# Designing a nanobody against an ArsR/SmtB family transcription factor

The target is an ArsR/SmtB family transcription factor from Corynebacterium diphtheriae.

Target sequence: MSICNDGAMSTPEPLQCITIPVAMPSADLVRRQSLVFKALGDPNRLTLMYLVASAYPATICVCDLTAALDLQQPTVSHHLRVLVDTGLLQREKRGNWVHYSLMPGAWEIVRAVQAVQTTQAT

Starting nanobody, numbered sequentially: QVQLQESGGGLVQAGGSLRLSCAASGRMNLVTNFGWYRQAPGKERELVATIVFGHAEVYADSVRGRFTIARDNAKNTVYLQMNSLNPEDTAVYYCNAETKLHISQMRFRYWGQGTQVTVSS

Computed backbone of the complex, before any changes:
Amino acid sequence: MSICNDGAMSTPEPLQCITIPVAMPSADLVRRQSLVFKALGDPNRLTLMYLVASAYPATICVCDLTAALDLQQPTVSHHLRVLVDTGLLQREKRGNWVHYSLMPGAWEIVRAVQAVQTTQAT
Amino acid sequence: QVQLQESGGGLVQAGGSLRLSCAASGRMNLVTNFGWYRQAPGKERELVATIVFGHAEVYADSVRGRFTIARDNAKNTVYLQMNSLNPEDTAVYYCNAETKLHISQMRFRYWGQGTQVTVSS
């Protein structure tokens, strides 16, 4: 089953369809997905995801991310490594600068988190 | 609607400085990105610097350390201080305001008219 998000957009942005599985995913897949959400259950890592997503289609330098947070660079770098290792961010070295961007699929996760504040249904 | 008015472009010699200003009016409460792009002849428009979520400064690598972006919240104005200019900085500079992350799934991009910056050697 697919759920397509409508796109009454004034600027170009890819429309995404969400496919809901018709059968229970494997235990291994559920475990891996759980680790992705544990990575996002930290306010600093979620803030980093928002910042990286807001730079799209540009990438964003670790230096700009560090300056935006009230944290030391080793702490920010640790958070970014967790996001890279869980498959949410991609790291790229460009000369003297280290840049981050969203991996495929991570954009939809950011949009889903953002939608939570509009529904507030519990 | 957001309206953007640039000023401060011109001709400057290499090594010189220039300060661009962009005054914004209209509905700024949904804008997440407020900053500057540039387009040199024969090239695509590229990010120069932008302020994200009202405080996070993002820079292109080619301008890092030379350009500084700042916002005056009282005037809804963003500034680009450009130091150590070189001829490769020659371009039309565009003010930009965007709604990148919006819960209604609507995205808007607003552009100024552009201001020419020419750096002579």

All structures and outcomes here are computed, and none has been tested experimentally.

## Trial 1

Problem: With the starting nanobody as the reference, what do the CDR3 replacements Q105Y and R107T do?

Solution: The variant ranks far worse and cannot be placed reliably on the target. Binder Gln105 only grazes target Arg111 and binder Arg107 has no steady partner, so lost contacts do not explain this.

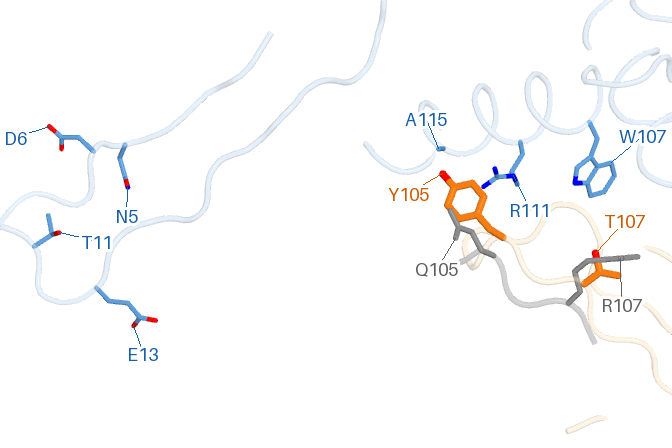
Q105Y and R107T with target Trp107 and Arg111 (old side chains gray, new ones orange, target blue). Throughout, dashed lines are the polar contacts of just the one model drawn; only those that persist from model to model count as bonds in the text.

## Trial 2

Problem: How does Y59R in CDR2 fare with K100N in CDR3?

Solution: Binding is predicted to be far worse, with no dependable pose. In the reference, the binder's Tyr59 backbone hydrogen-bonds to target Asp64, while its Lys100 lies against target Ser54 and hydrogen-bonds to the Tyr56 backbone. Asparagine may be too short for that role.

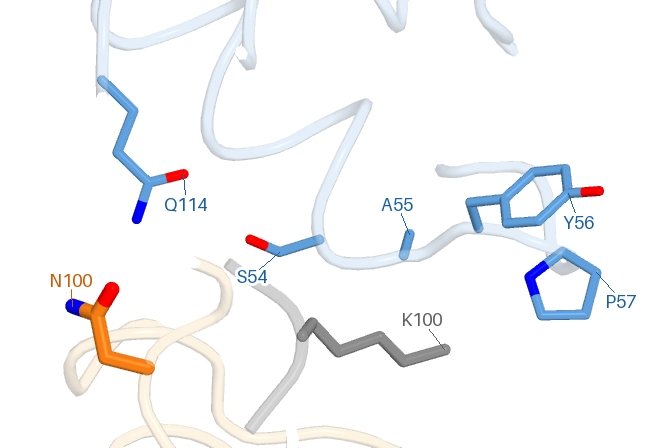
K100N overlaid on the reference pose, with target Ser54 and Tyr56.

## Trial 3

Problem: What follows from the acidic CDR3 replacements I103D and R107E?

Solution: They are predicted to be harmless but no help, so the reference stays. Binder position 103 largely lets go of target Thr118, and Phe53 leaves target Leu51. Perhaps in compensation, binder Glu107 meets target Trp107 and His55 hydrogen-bonds to the target's Ala68 backbone.

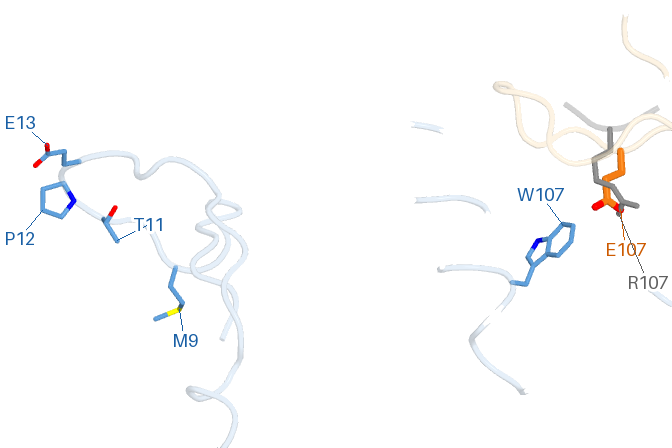
R107E with target Trp107 and Glu13.

## Trial 4

Problem: What if F53S in CDR2 joins K100S and L101N in CDR3?

Solution: A much weaker binder is expected, and its placement is uncertain. Binder Phe53 normally covers target Tyr50, Leu51 and Ser54. Binder Leu101 rests on target Tyr50, Ala53 and Trp107, with a backbone hydrogen bond to Gln114. Small polar replacements probably suit this largely hydrophobic surface poorly.

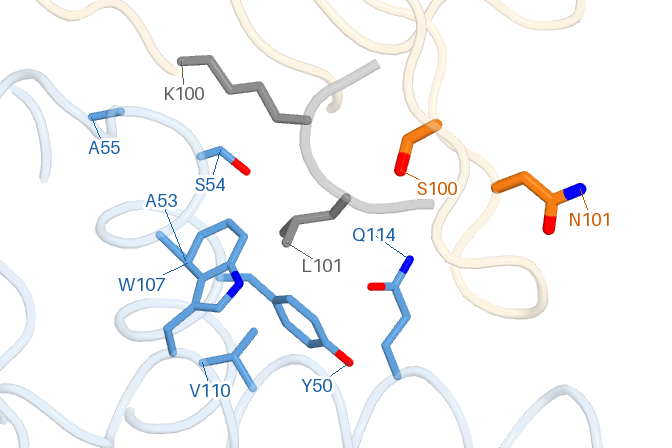
K100S and L101N overlaid on the reference pose, with target Tyr50, Ser54 and Trp107.

## Trial 5

Problem: How do H55G and E57T in CDR2 combine with R107L?

Solution: The set is computed to be highly unfavorable, and no convincing complex emerges. Binder His55 and Glu57 merely brush target Ala68 and Asp64, respectively, so contacts offer little explanation. Glycine might loosen the loop.

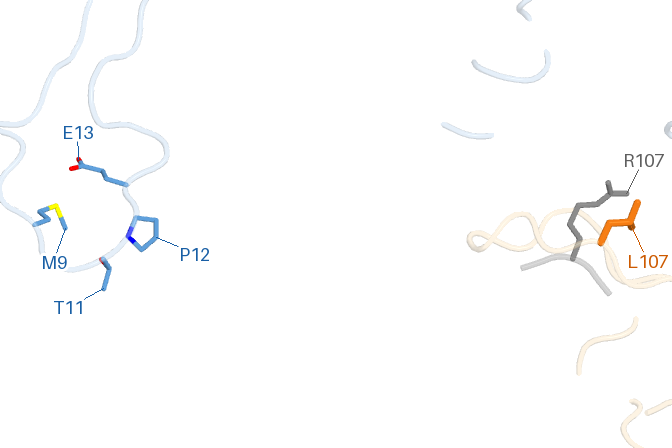
R107L with target Met9, Thr11 and Glu13.

## Trial 6

Problem: What comes of V52F in CDR2 with F108L and R109S in CDR3?

Solution: The design ranks far worse, without a trustworthy pose. Binder Val52 sits just beside target Leu51 and Ser54, where a ring may not fit. The other replaced residues lack steady target contacts but could support CDR3's shape.

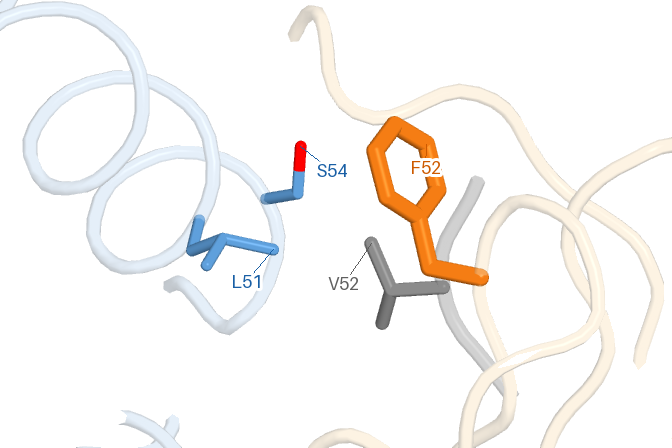
V52F overlaid on the reference pose, with target Leu51 and Ser54.

## Trial 7

Problem: What is the effect of F53Y, I103Y and R107P?

Solution: They are predicted to be very harmful, leaving the binding mode unresolved. Tyrosine adds a hydroxyl where binder Phe53 meets target Tyr50 and Leu51, and bulk where binder Ile103 meets target Thr118. Proline also restricts the backbone, so the cause is unclear.

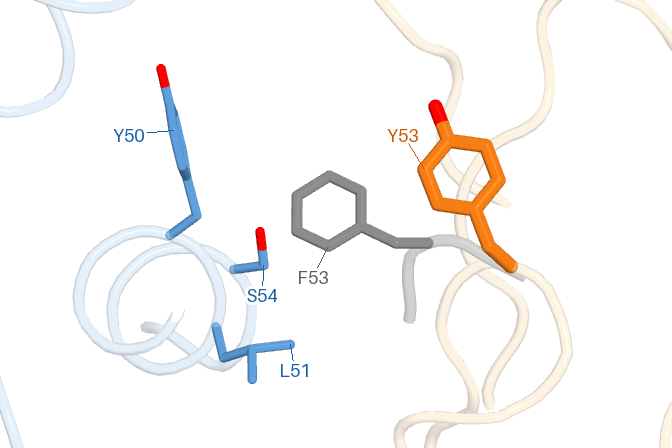
F53Y overlaid on the reference pose, with target Tyr50, Leu51 and Ser54.

## Trial 8

Problem: How does V58I in CDR2 fare alongside L101N and I103N?

Solution: This is expected to be a weaker binder. Binder Ile58 keeps valine's contact with target Ile60, but neither asparagine holds the target. The pose shifts, bringing binder Arg107 onto target Ser54. Losing CDR3's hydrophobic packing is a plausible cause.

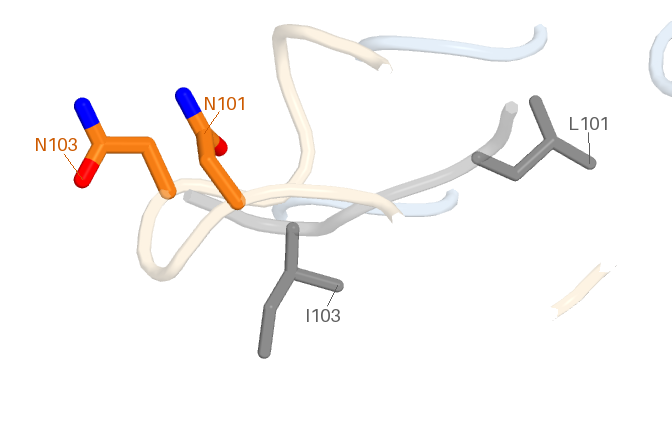
L101N and I103N, with the old binder overlaid on the new pose and no target residue near enough to draw.

## Trial 9

Problem: What happens with N33E in CDR1 and L101M in CDR3?

Solution: Predicted binding is far worse, and no reliable pose is found. Binder Asn33 hydrogen-bonds to the target's Ser54 backbone, and glutamate lacks its amide donor. Methionine stays hydrophobic but changes shape against target Tyr50 and Trp107. Either could be responsible.

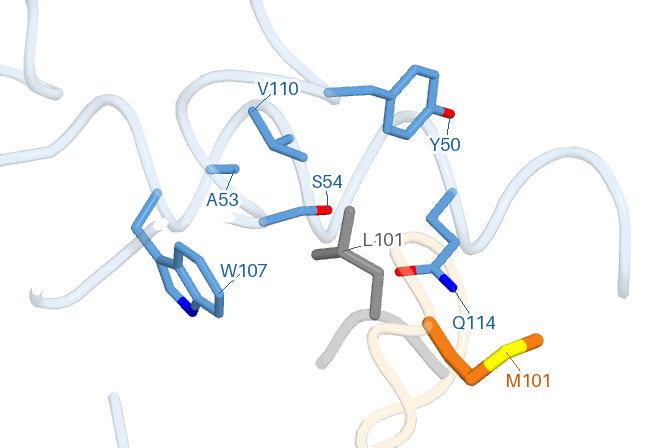
L101M overlaid on the reference pose, with target Tyr50, Ala53 and Trp107.

## Trial 10

Problem: Where does T32V in CDR1, with H102E and I103Y, leave the design?

Solution: It ranks worse. The pose moves, and binder positions 102 and 103 disengage. Binder Leu101 loses target Ala53 and Gln114, while Phe53 loses target Leu51. Binder His55 settling on target Ala68 and Val32 grazing Ser54 apparently cannot compensate.

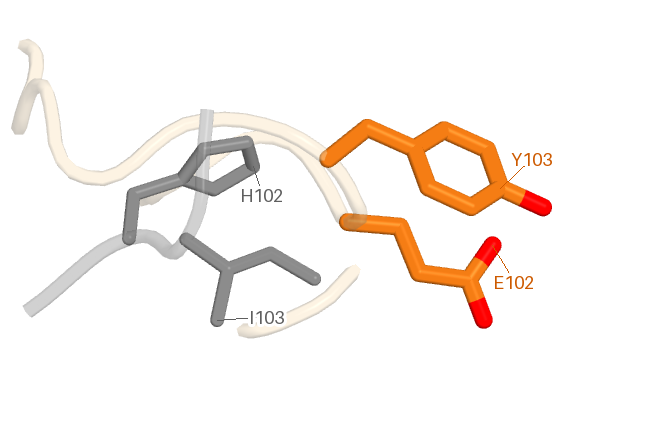
H102E and I103Y, with the old binder overlaid on the new pose and no target residue within drawing range.

## Trial 11

Problem: What do F53L and E57H in CDR2 do together with R107N?

Solution: The variant is predicted to bind better and becomes the reference. Binder Leu53 keeps target Tyr50 and Ser54. In a shifted pose, binder Val52 packs against target Ser54, while His55 takes over target Leu51 and hydrogen-bonds to the Ala68 backbone. Binder Leu101 gives up target Ala53 and its hydrogen bond to Gln114.

Binder His57 still only skims target Asp64, and Asn107 has no steady partner. The smaller leucine may let CDR2 sit closer, though its effect is not isolated.

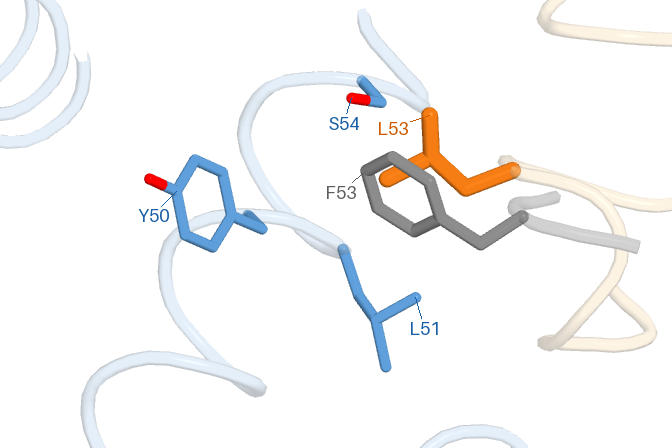
F53L with target Tyr50, Leu51 and Ser54.

## Trial 12

Problem: How does this reference respond to H55L in CDR2 and S104E in CDR3?

Solution: A stronger binder is expected, and both replacements carry forward into a new reference. Binder Leu55 drops histidine's hydrogen bond but still packs against target Leu51 and Ala68. Binder Val52 and Leu53 also reach Leu51, forming a hydrophobic cluster. Where serine had no steady partner, binder Glu104 forms a salt bridge with target Arg111, despite the like charge of nearby Glu108. Either change may contribute.

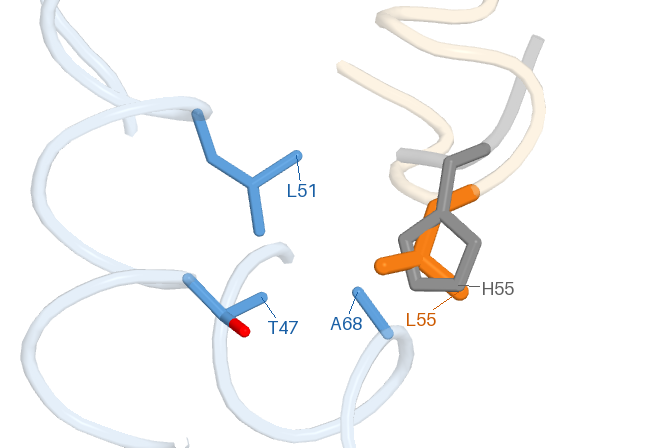
H55L with target Thr47, Leu51 and Ala68.

## Trial 13

Problem: What about A56V in CDR2 with K100R and L101D?

Solution: The combination is computed to be strongly unfavorable. Binder Val56 adds target Asp64 and Ala68 to its Leu51 contact, and Arg100 adds a hydrogen bond to the target's Ser54 backbone. However, binder Asp101 makes no steady contact, Val52 trades target Leu51 for Ala55, and Ile103 leaves target Trp107. The hydrophobic contacts lost may matter more than those gained.

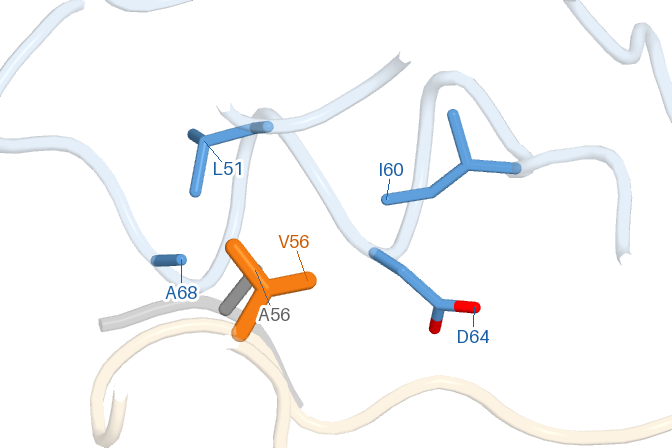
A56V with target Leu51, Asp64 and Ala68.

## Trial 14

Problem: What results from L55G, H102E and E104S?

Solution: The variant ranks far worse. None of the new residues engages the target, and the salt bridge to target Arg111 disappears. Binder Val52, Leu53 and Ala56 all lose target Leu51, suggesting that Leu55 helps hold the cluster together.

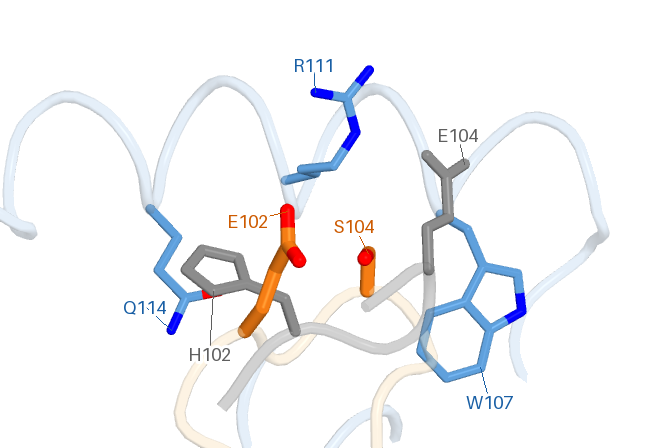
H102E and E104S, with the old binder overlaid on the new pose near target Trp107, Arg111 and Gln114.

## Trial 15

Problem: What if H102E and E104S come with V52A instead?

Solution: Binding is predicted to be far worse than for the reference. Binder Ala52 hardly reaches target Leu51 and Ser54, Ile103 loses target Trp107, and the salt bridge again goes. Thinner packing in both loops and the missing charge pair may share the blame.

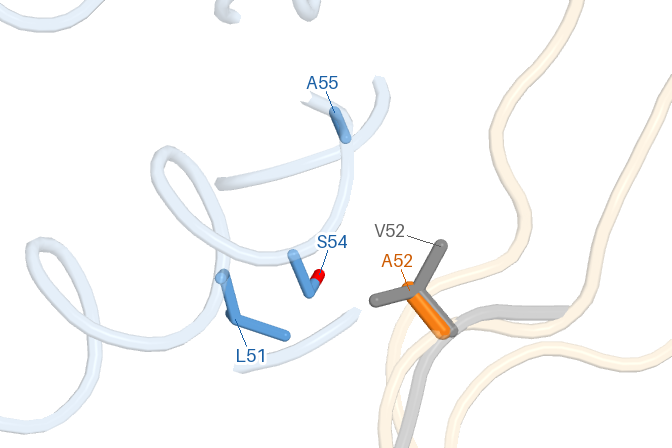
V52A with target Leu51, Ser54 and Ala55.

## Trial 16

Problem: How do the aromatic replacements L53Y, A56Y and I103W fare?

Solution: They are predicted to be very harmful. The pose shifts, and binder Trp103 trades target Trp107 for Arg111 and Ala115. Binder Tyr56 covers target Leu51 and Ala68, but Leu55 loses both, Val52 loses Leu51, and Tyr53 retains only target Tyr50. The rings probably crowd the cluster.

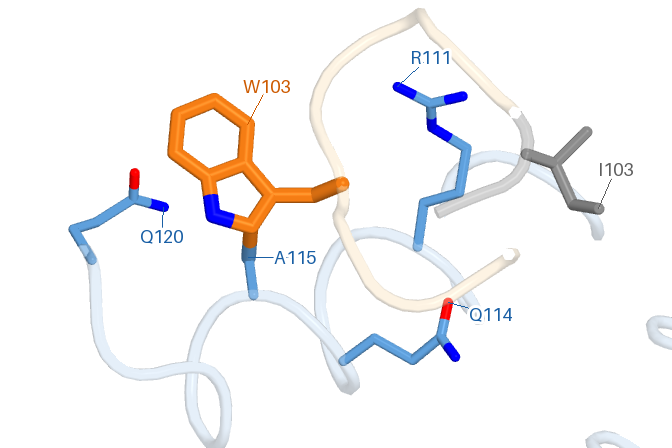
I103W, with the old binder overlaid on the new pose near target Arg111, Gln114 and Ala115.

## What this target wants

The best design comes from trial 12 and carries F53L, H55L, E57H, S104E and R107N. It ranks far better than the start, with a confidently predicted interface.

Final sequence: QVQLQESGGGLVQAGGSLRLSCAASGRMNLVTNFGWYRQAPGKERELVATIVLGLAHVYADSVRGRFTIARDNAKNTVYLQMNSLNPEDTAVYYCNAETKLHIEQMNFRYWGQGTQVTVSS

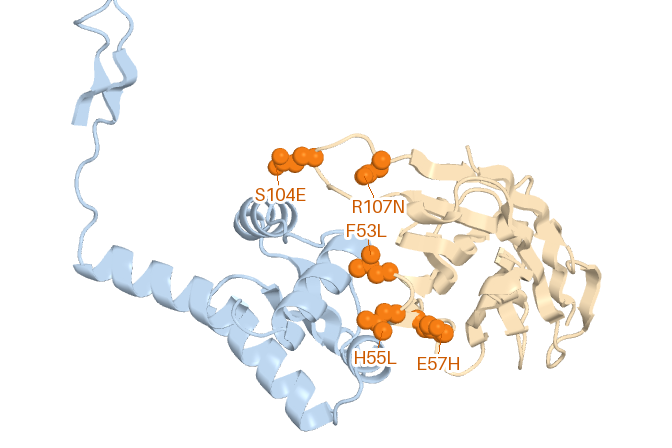
The final complex, with the target pale blue, the binder pale orange and the changed side chains as orange spheres.

The predictions favor compact aliphatic side chains in CDR2: binder Val52, Leu53, Leu55 and Ala56 around the target's helical Leu51, reaching out to Tyr50, Ser54 and Ala68. In CDR3, they favor Ile103 against target Trp107 and an acidic Glu104 facing target Arg111.

The modelled interface also retains hydrogen bonds from binder Asn33 and Lys100 to the backbone of target Ser54 and Tyr56, respectively. Binder Val58 packs against target Ile60, and the Tyr59 backbone bonds to target Asp64. In the framework, never varied here, Asp61 meets target Trp97 and His99, while Arg64 lies against target Cys61, Cys63 and Trp97 and forms a salt bridge with Asp64.

The predictions disfavor large rings at binder positions 52, 56 and 103, tyrosine or serine at 53, alanine at 52, glycine at 55, glutamate at 102, and replacing Lys100 or Leu101. Every trial combines replacements, so these preferences remain inferences about individual positions.